A lysine flanked by small and hydrophobic residues sat on a strand at the heart of the binding site. The target was a carboxypeptidase-like regulatory domain-containing protein from Bacteroidaceae, and the binder was a nanobody. All structures and binding outcomes here came from computation, not measurement.

Target: MVVAANESSSPHADAIESILQQKTINGKVLDATGEPIIGANVLVKGTTNGTITDIDGKFTLNVPTECVLQISYIGFNTQEIKVTS

Starting nanobody: QVQLVESGGGLVQTGGSLRLSCAASGRTFSIDSMGWFRQAPGKEREFVSSIILSGGNAFYANSVKGRFTISRDNAKNTVYLQMNSLKAEDTAVYYCAASDLIFFGRPSPDYFDYWGQGTQVTVSS

This is the structural model for those sequences.
């Protein structure tokens, strides 16, 4: 048995597959008045892959080409953005 | 290099409707958000509506909620603004804008990198 799952989960094999199946997205999270929301959580739904927005409300995240982003912040209902290739 | 071309402006009576189109061309694969801004004479350019192209999430200025609807056709690299129940205060040049950022919320015009030349909308009684 070739340990393909371990090689696929290794940094080299999984990183190559992840790079081919992923893209970098950049965005800003703004409140109802257009002001940046600082410290908002941006998470790929169902995973541990996420980031938080900076002082300008900006985020950068490497995500699967098809996924759902969850945006959450204390005092606001979680919102979802569908990402498609 | 992205080019944006607006169309669909014109003269319409109060209470009427218009549908604006904005066709994007060039390196459109990197564009994640598009939107509409407007500018009346002597006023600053103001946000009207925006859309996240991938998910279709739409955002509106309070002054147009319930009257305007933004939509997209990703196969044509085009966004639309359906404007219903038009009022005299909607008279302006309407500009299409695009960015390589996902905007959740109501972005200011300073956040957009690409702009169309504008299309005039005039609402008369």
């Amino acid at each position: 048995m070739v340990v393909a799952a371990n090689e696929s989960s290794s940094p080299h094999a999984d990183a190559i597959e992840s790079i081919l199946q992923q893209k970098t997205i950049n965005g800003k999270v703004l409140d109802a008045t257009g002001e940046p929301i600082i410290g908002a959580n941006v998470l790929v739904k169902g995973t541990t892959n996420g980031t938080i927005t900076d002082i300008d409300g900006k985020f950068t995240l490497n995500v699967p080409t098809e996924c759902v982003l969850q945006i959450s912040y204390i005092g606001f209902n979680t919102q979802e953005i569908k990402v498609t290739s | 290099q992205v080019q944006l071309v607006e169309s669909g402006g014109g003269l319409v009576q109060t209470g009427g409707s218009l549908r604006l189109s904005c066709a994007a061309s060039g390196r459109t694969f990197s564009i994640d958000s598009m939107g509409w801004f407007r500018q009346a004479p002597g006023k600053e350019r103001e946000f009207v509506s925006s859309i996240i192209l991938s998910g279709g999430n739409a955002f509106y200025a309070n002054s147009v909620k319930g009257r305007f609807t933004i939509s997209r056709d990703n196969a044509k690299n085009t966004v639309y603004l359906q404007m219903n129940s038009l009022k005299a205060e909607d008279t302006a040049v309407y500009y299409c804008a695009a960015s390589d950022l996902i905007f959740f919320g109501r972005p200011s015009p300073d956040y957009f990198d690409y702009w169309g030349q504008g299309t005039q909308v005039t609402v008369s009684s």

Residues are numbered sequentially along each chain, not by an antibody scheme. In the starting model, the nanobody's CDR3 paired backbone to backbone with target N26, K28 and L30 through I102 and F104. The ring of F104 lay against target V29, I71, Q79 and I81. In CDR2, S54, G55 and N57 hydrogen-bonded to the target backbone at E80 and K82, while I52 rested on target I81.

## Mutant 1: Y111D

Y111D was predicted to boost binding. The CDR3 tyrosine had lain against target K28 and L30, whereas aspartate formed a salt bridge with K28. Pairing the charges apparently outweighed the loss of nearby packing and of binder R106's hydrogen bond to target A32. This became the best design so far.

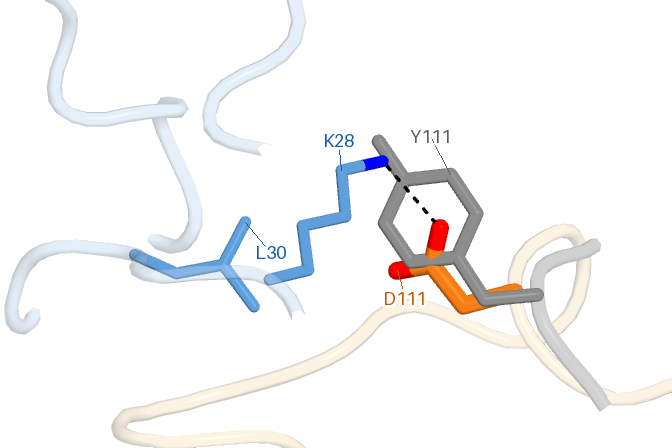
Y111D beside target K28 and L30, with the old side chain gray, the new one orange and target residues blue. Dashes in these pictures mark polar contacts in a single prediction; the text follows the consensus of the predictions, so the two can differ.

## Mutant 2: G55T and L101F

With G55T and L101F, computed binding went down sharply. F101 reached beyond target N26 to G27 and K58, but T55 exchanged glycine's backbone bond to target K82 for contact with V83. Neighboring CDR2 hydrogen bonds also disappeared. The loop may need glycine's flexibility, although neither mutation was tested alone.

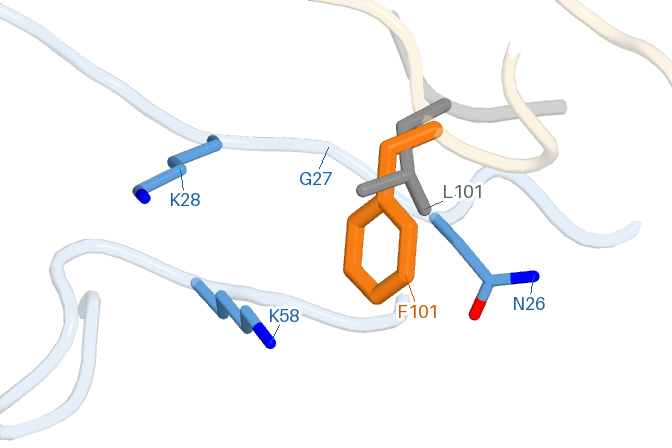
L101F near target N26, G27, K28 and K58.

## Mutant 3: F103W

F103W scored far below the best design so far. Phenylalanine had rested against target K28, and with tryptophan the nanobody could not be placed reliably. The larger ring may not have fitted beside the paired backbones.

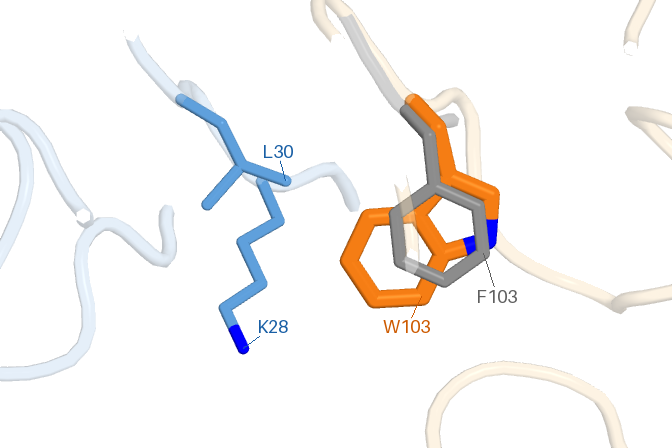
F103W beside target K28 and L30.

## Mutant 4: I52V and F104L

The mutant carrying I52V and F104L was predicted to bind more weakly. L104 kept the backbone bonds and traded contact with target Q79 for V29, while the shorter V52 hardly reached target I81. Thinner packing around I81 was a plausible cause, but either mutation could have contributed.

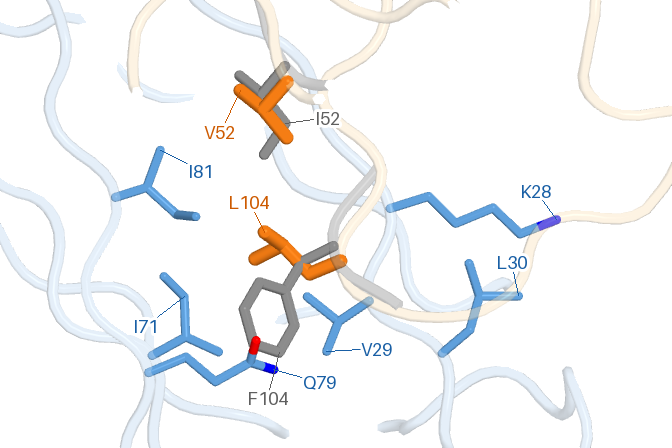
F104L and I52V with target V29, I71, Q79 and I81.

## Mutant 5: N57I

N57I was predicted to diminish binding greatly. Isoleucine still touched target I81, but it lacked the amide that had bonded to the backbone of target E80. Binder S54 and G55 also lost their bonds to target K82, suggesting that asparagine helped hold the whole loop in place.

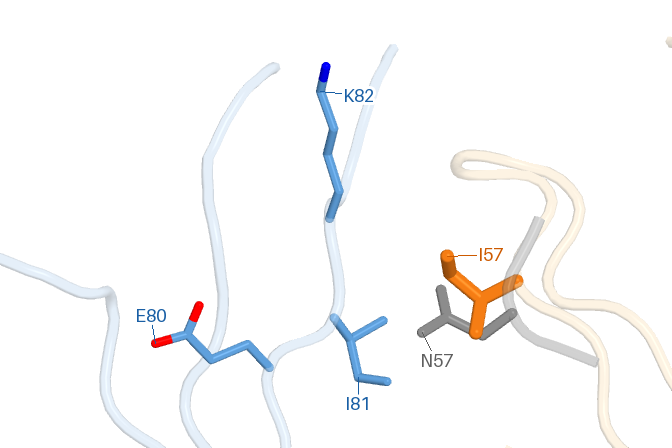
N57I beside target E80, I81 and K82.

## Mutant 6: S54Q and N57Y

Computed binding went down with S54Q and N57Y. Q54 bonded to target K23 and touched V83 and T84, giving up serine's bonds to K82 and T84. Y57 stayed on target I81 but lost the bond to E80. The new contacts seemed a poor substitute for holding the target's backbone.

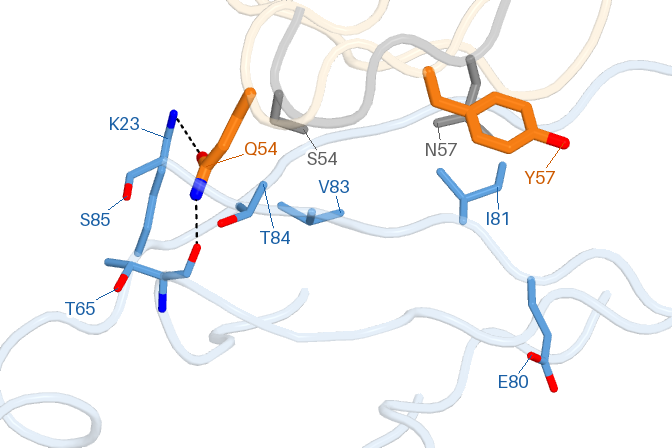
S54Q and N57Y among target K23, E80, I81, V83 and T84.

## Mutant 7: R106K

R106K scored below the best design so far. Both side chains were positive, and both only grazed the target from L30 to G34. Binder P107 regained contact with target L30, but the contacts did not explain the decline.

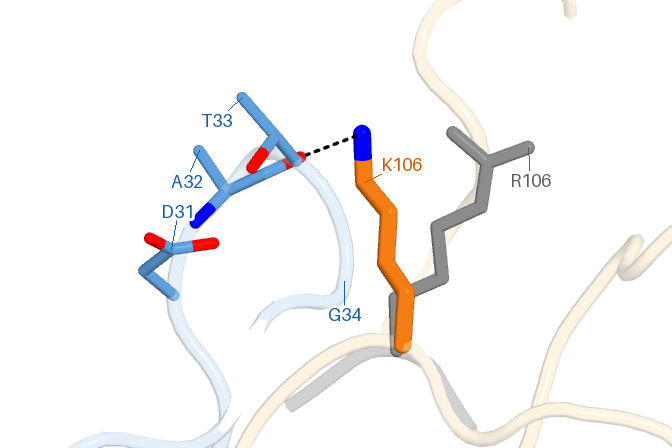
R106K near target D31, A32, T33 and G34.

## Mutant 8: S54K

S54K was predicted to diminish binding. Serine's hydroxyl had bonded to the backbone of target K82, whereas lysine brought a positive charge close to target K23. Binder G55 and N57 lost their hydrogen bonds too, so both repulsion and a loosened loop may have mattered.

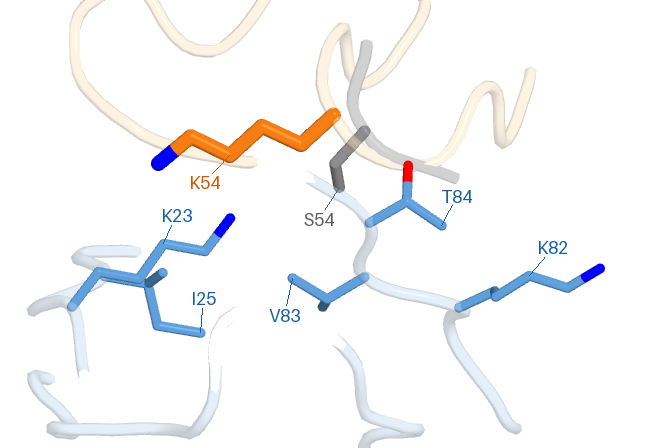
S54K near target K23, K82 and T84.

## Mutant 9: F104N and P107R

Together, F104N and P107R sent computed binding far down, and no dependable model of the complex emerged. F104 had covered target I71 and I81, while P107 had only brushed target L30. A polar amide probably suited that hydrophobic patch poorly, though removing proline could also have reshaped CDR3.

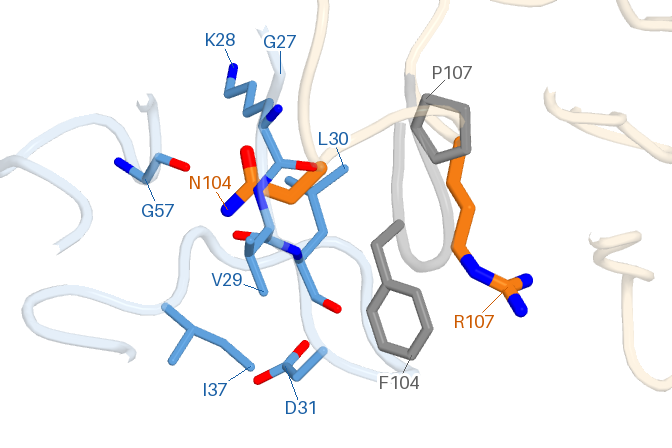
F104N and P107R, laid onto the earlier design's pose, near target K28, V29, L30 and D31.

## Mutant 10: I52E and D111M

The I52E and D111M mutant was predicted to bind much more weakly. M111 touched target L30 but could not keep the salt bridge to K28. E52 left target I81, and CDR2 lost its bonds to target E80 and K82. Each mutation appeared to undo a good chemical match.

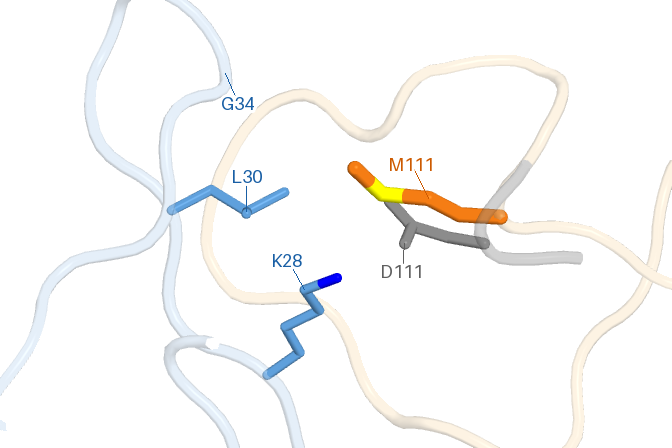
D111M with target K28, L30 and G34.

## Mutant 11: D100E and L101I

Computed binding went up with D100E and L101I. Leucine had touched target N26, and isoleucine reached G27 as well. D100 had skimmed target N26, while E100 made no lasting contact, and binder N57 slipped off target I81. The extra packing may have helped, but these small shifts left the cause unclear. Both mutations were carried forward with Y111D.

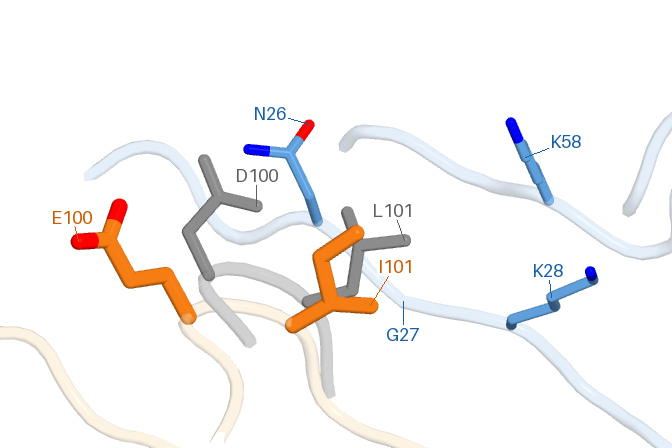
L101I and D100E near target N26, G27, K28 and K58.

## Mutant 12: I52A and P107I

I52A with P107I scored far below the best design so far, and the binding arrangement became uncertain. Alanine removed most of the side chain that had met target I81. Proline had scarcely touched target L30 but may have stiffened CDR3, so either loss could have been responsible.

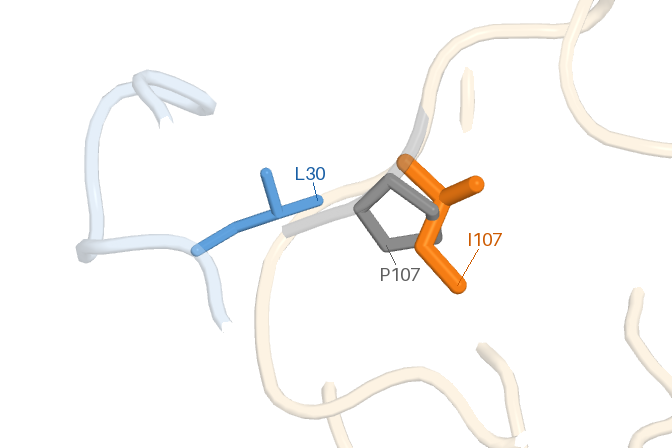
P107I beside target L30.

## Mutant 13: I52M and I102Y

I52M and I102Y were predicted to diminish binding severely. M52 still met target I81, and Y102 kept its backbone pairing while touching target I25 and bonding to K23. However, CDR2's hydrogen bonds moved from target E80 and K82 to K23 and T84. The longer side chains may have displaced that loop.

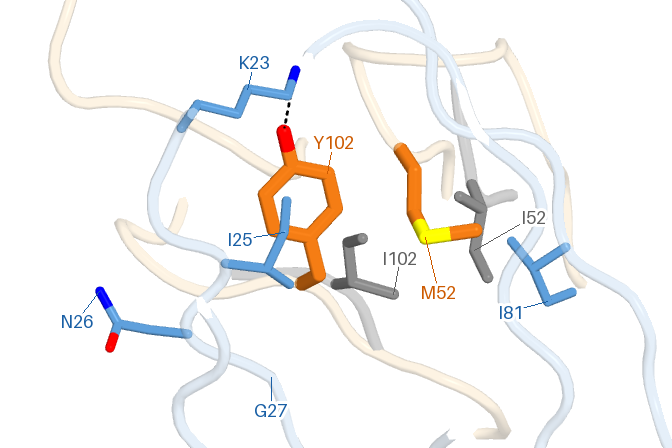
I102Y and I52M with target K23, I25, N26 and I81.

## Mutant 14: I52N and F104R

With I52N and F104R, the nanobody was predicted to bind more weakly. Arginine kept the backbone bonds, lay across the hydrophobic patch, presumably using its long carbon chain, and bonded to target Q79. N52 lost hold of target I81, and CDR2's original hydrogen bonds to target E80 and K82 gave way to a link from binder N57 to K82. The cost could have arisen in either loop.

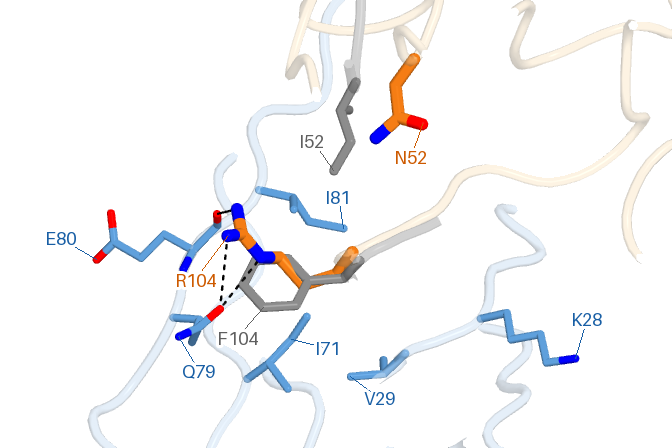
F104R and I52N among target V29, I71, Q79 and I81.

## Mutant 15: I102R and F104Y

Computed binding went down steeply with I102R and F104Y. The original residues had paired with the target backbone at N26, K28 and L30, but the mutant gave no trustworthy placement. Added bulk and polarity may have prevented that close approach.

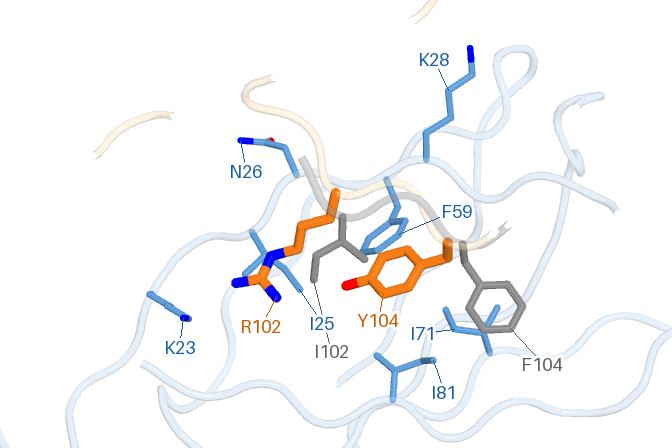
F104Y and I102R near target I25, N26, K28, I71 and I81.

## Mutant 16: I102L and F104V

The I102L and F104V mutant was predicted to bind more tightly. Both positions kept their backbone bonds. L102 added contact with target I25, while V104 gained target V29, kept I71 and I81, and gave up Q79. Binder N57 also returned to target I81. Compact hydrophobic side chains seemed to fit well together here, though neither could be credited alone. Both mutations were kept.

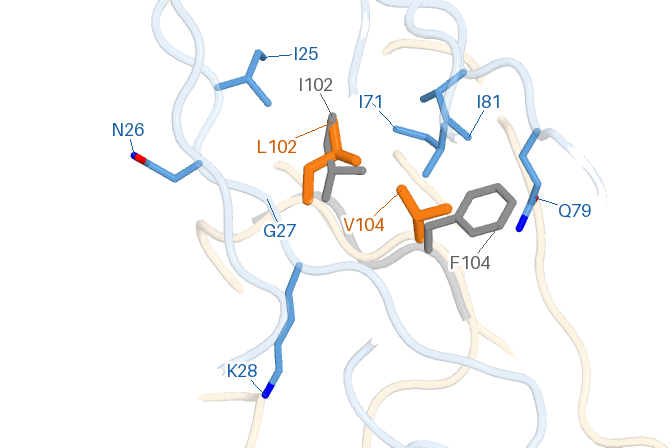
F104V and I102L with target I25, K28, I71 and I81.

## Mutant 17: N57G and L102I

N57G combined with the reversion L102I scored below the best design so far. Glycine lost asparagine's contacts with target E80 and I81, and CDR2's bonds to target K82 vanished. I102 touched target F59 instead of I25. The CDR2 losses echoed N57I, although the reversion may have shared the blame.

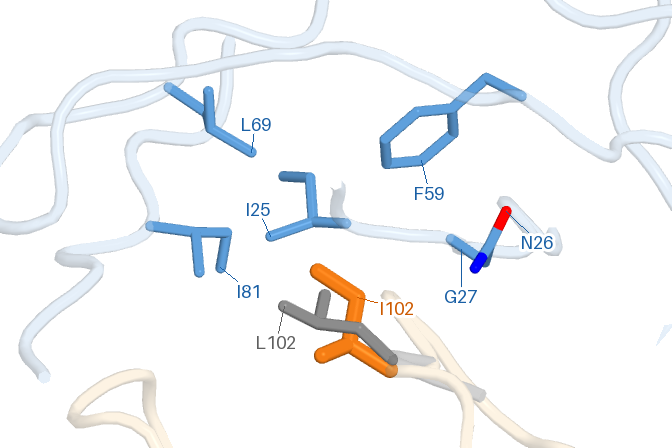
L102I near target I25, N26, F59 and I81.

## Mutant 18: S54I and V104K

S54I and V104K were predicted to diminish binding greatly, leaving no reliable model of the interface. Isoleucine removed the hydroxyl that had bonded to target K82, and lysine put a charge where valine had met target V29, I71 and I81. Either change could have been disruptive.

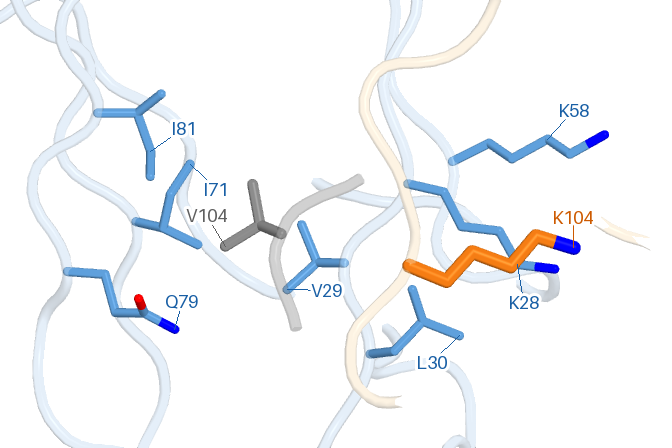
V104K, laid onto the earlier design's pose, near target V29, I71, Q79 and I81.

## The final design and what the predictions favored

The best design overall was mutant 16, carrying D100E, L101I, I102L, F104V and Y111D. It scored far above the starting nanobody, and its interface was modelled with confidence.

Final nanobody: QVQLVESGGGLVQTGGSLRLSCAASGRTFSIDSMGWFRQAPGKEREFVSSIILSGGNAFYANSVKGRFTISRDNAKNTVYLQMNSLKAEDTAVYYCAASEILFVGRPSPDDFDYWGQGTQVTVSS

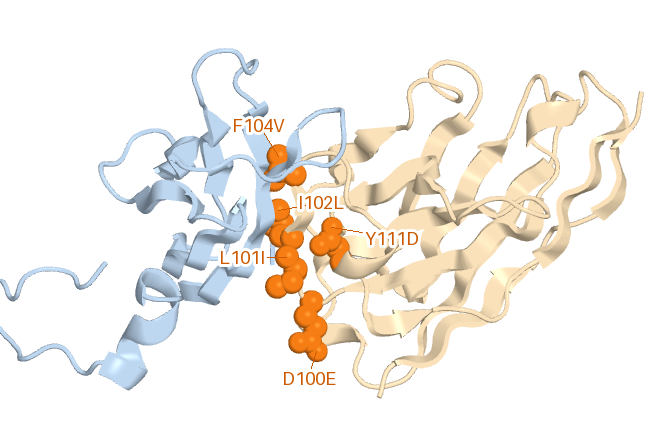
The final complex, with the target pale blue, the binder pale orange and side chains that differ from the start as orange spheres.

The predictions favored a binder that held the target's backbone with both loops. In CDR3, positions 102 and 104 paired with target N26, K28 and L30, and did best as leucine and valine together, against target I25, V29, I71 and I81. Beside them, the favored design had isoleucine at 101, phenylalanine at 103 and a negative charge at 111 to meet target K28. In CDR2, the preferred residues remained I52 against target I81, with small, polar S54, flexible G55 and the amide of N57 bonding to the target backbone at E80 and K82.

Single mutations argued against tryptophan at binder position 103, isoleucine at 57 and lysine at 54 or 106. Paired mutations suggested, less firmly, avoiding polar or charged side chains at 102 and 104 and leaving I52 and P107 alone. Every mutant that lost CDR2's original bonds to target E80 and K82 was predicted to bind more weakly, whatever contacts it gained.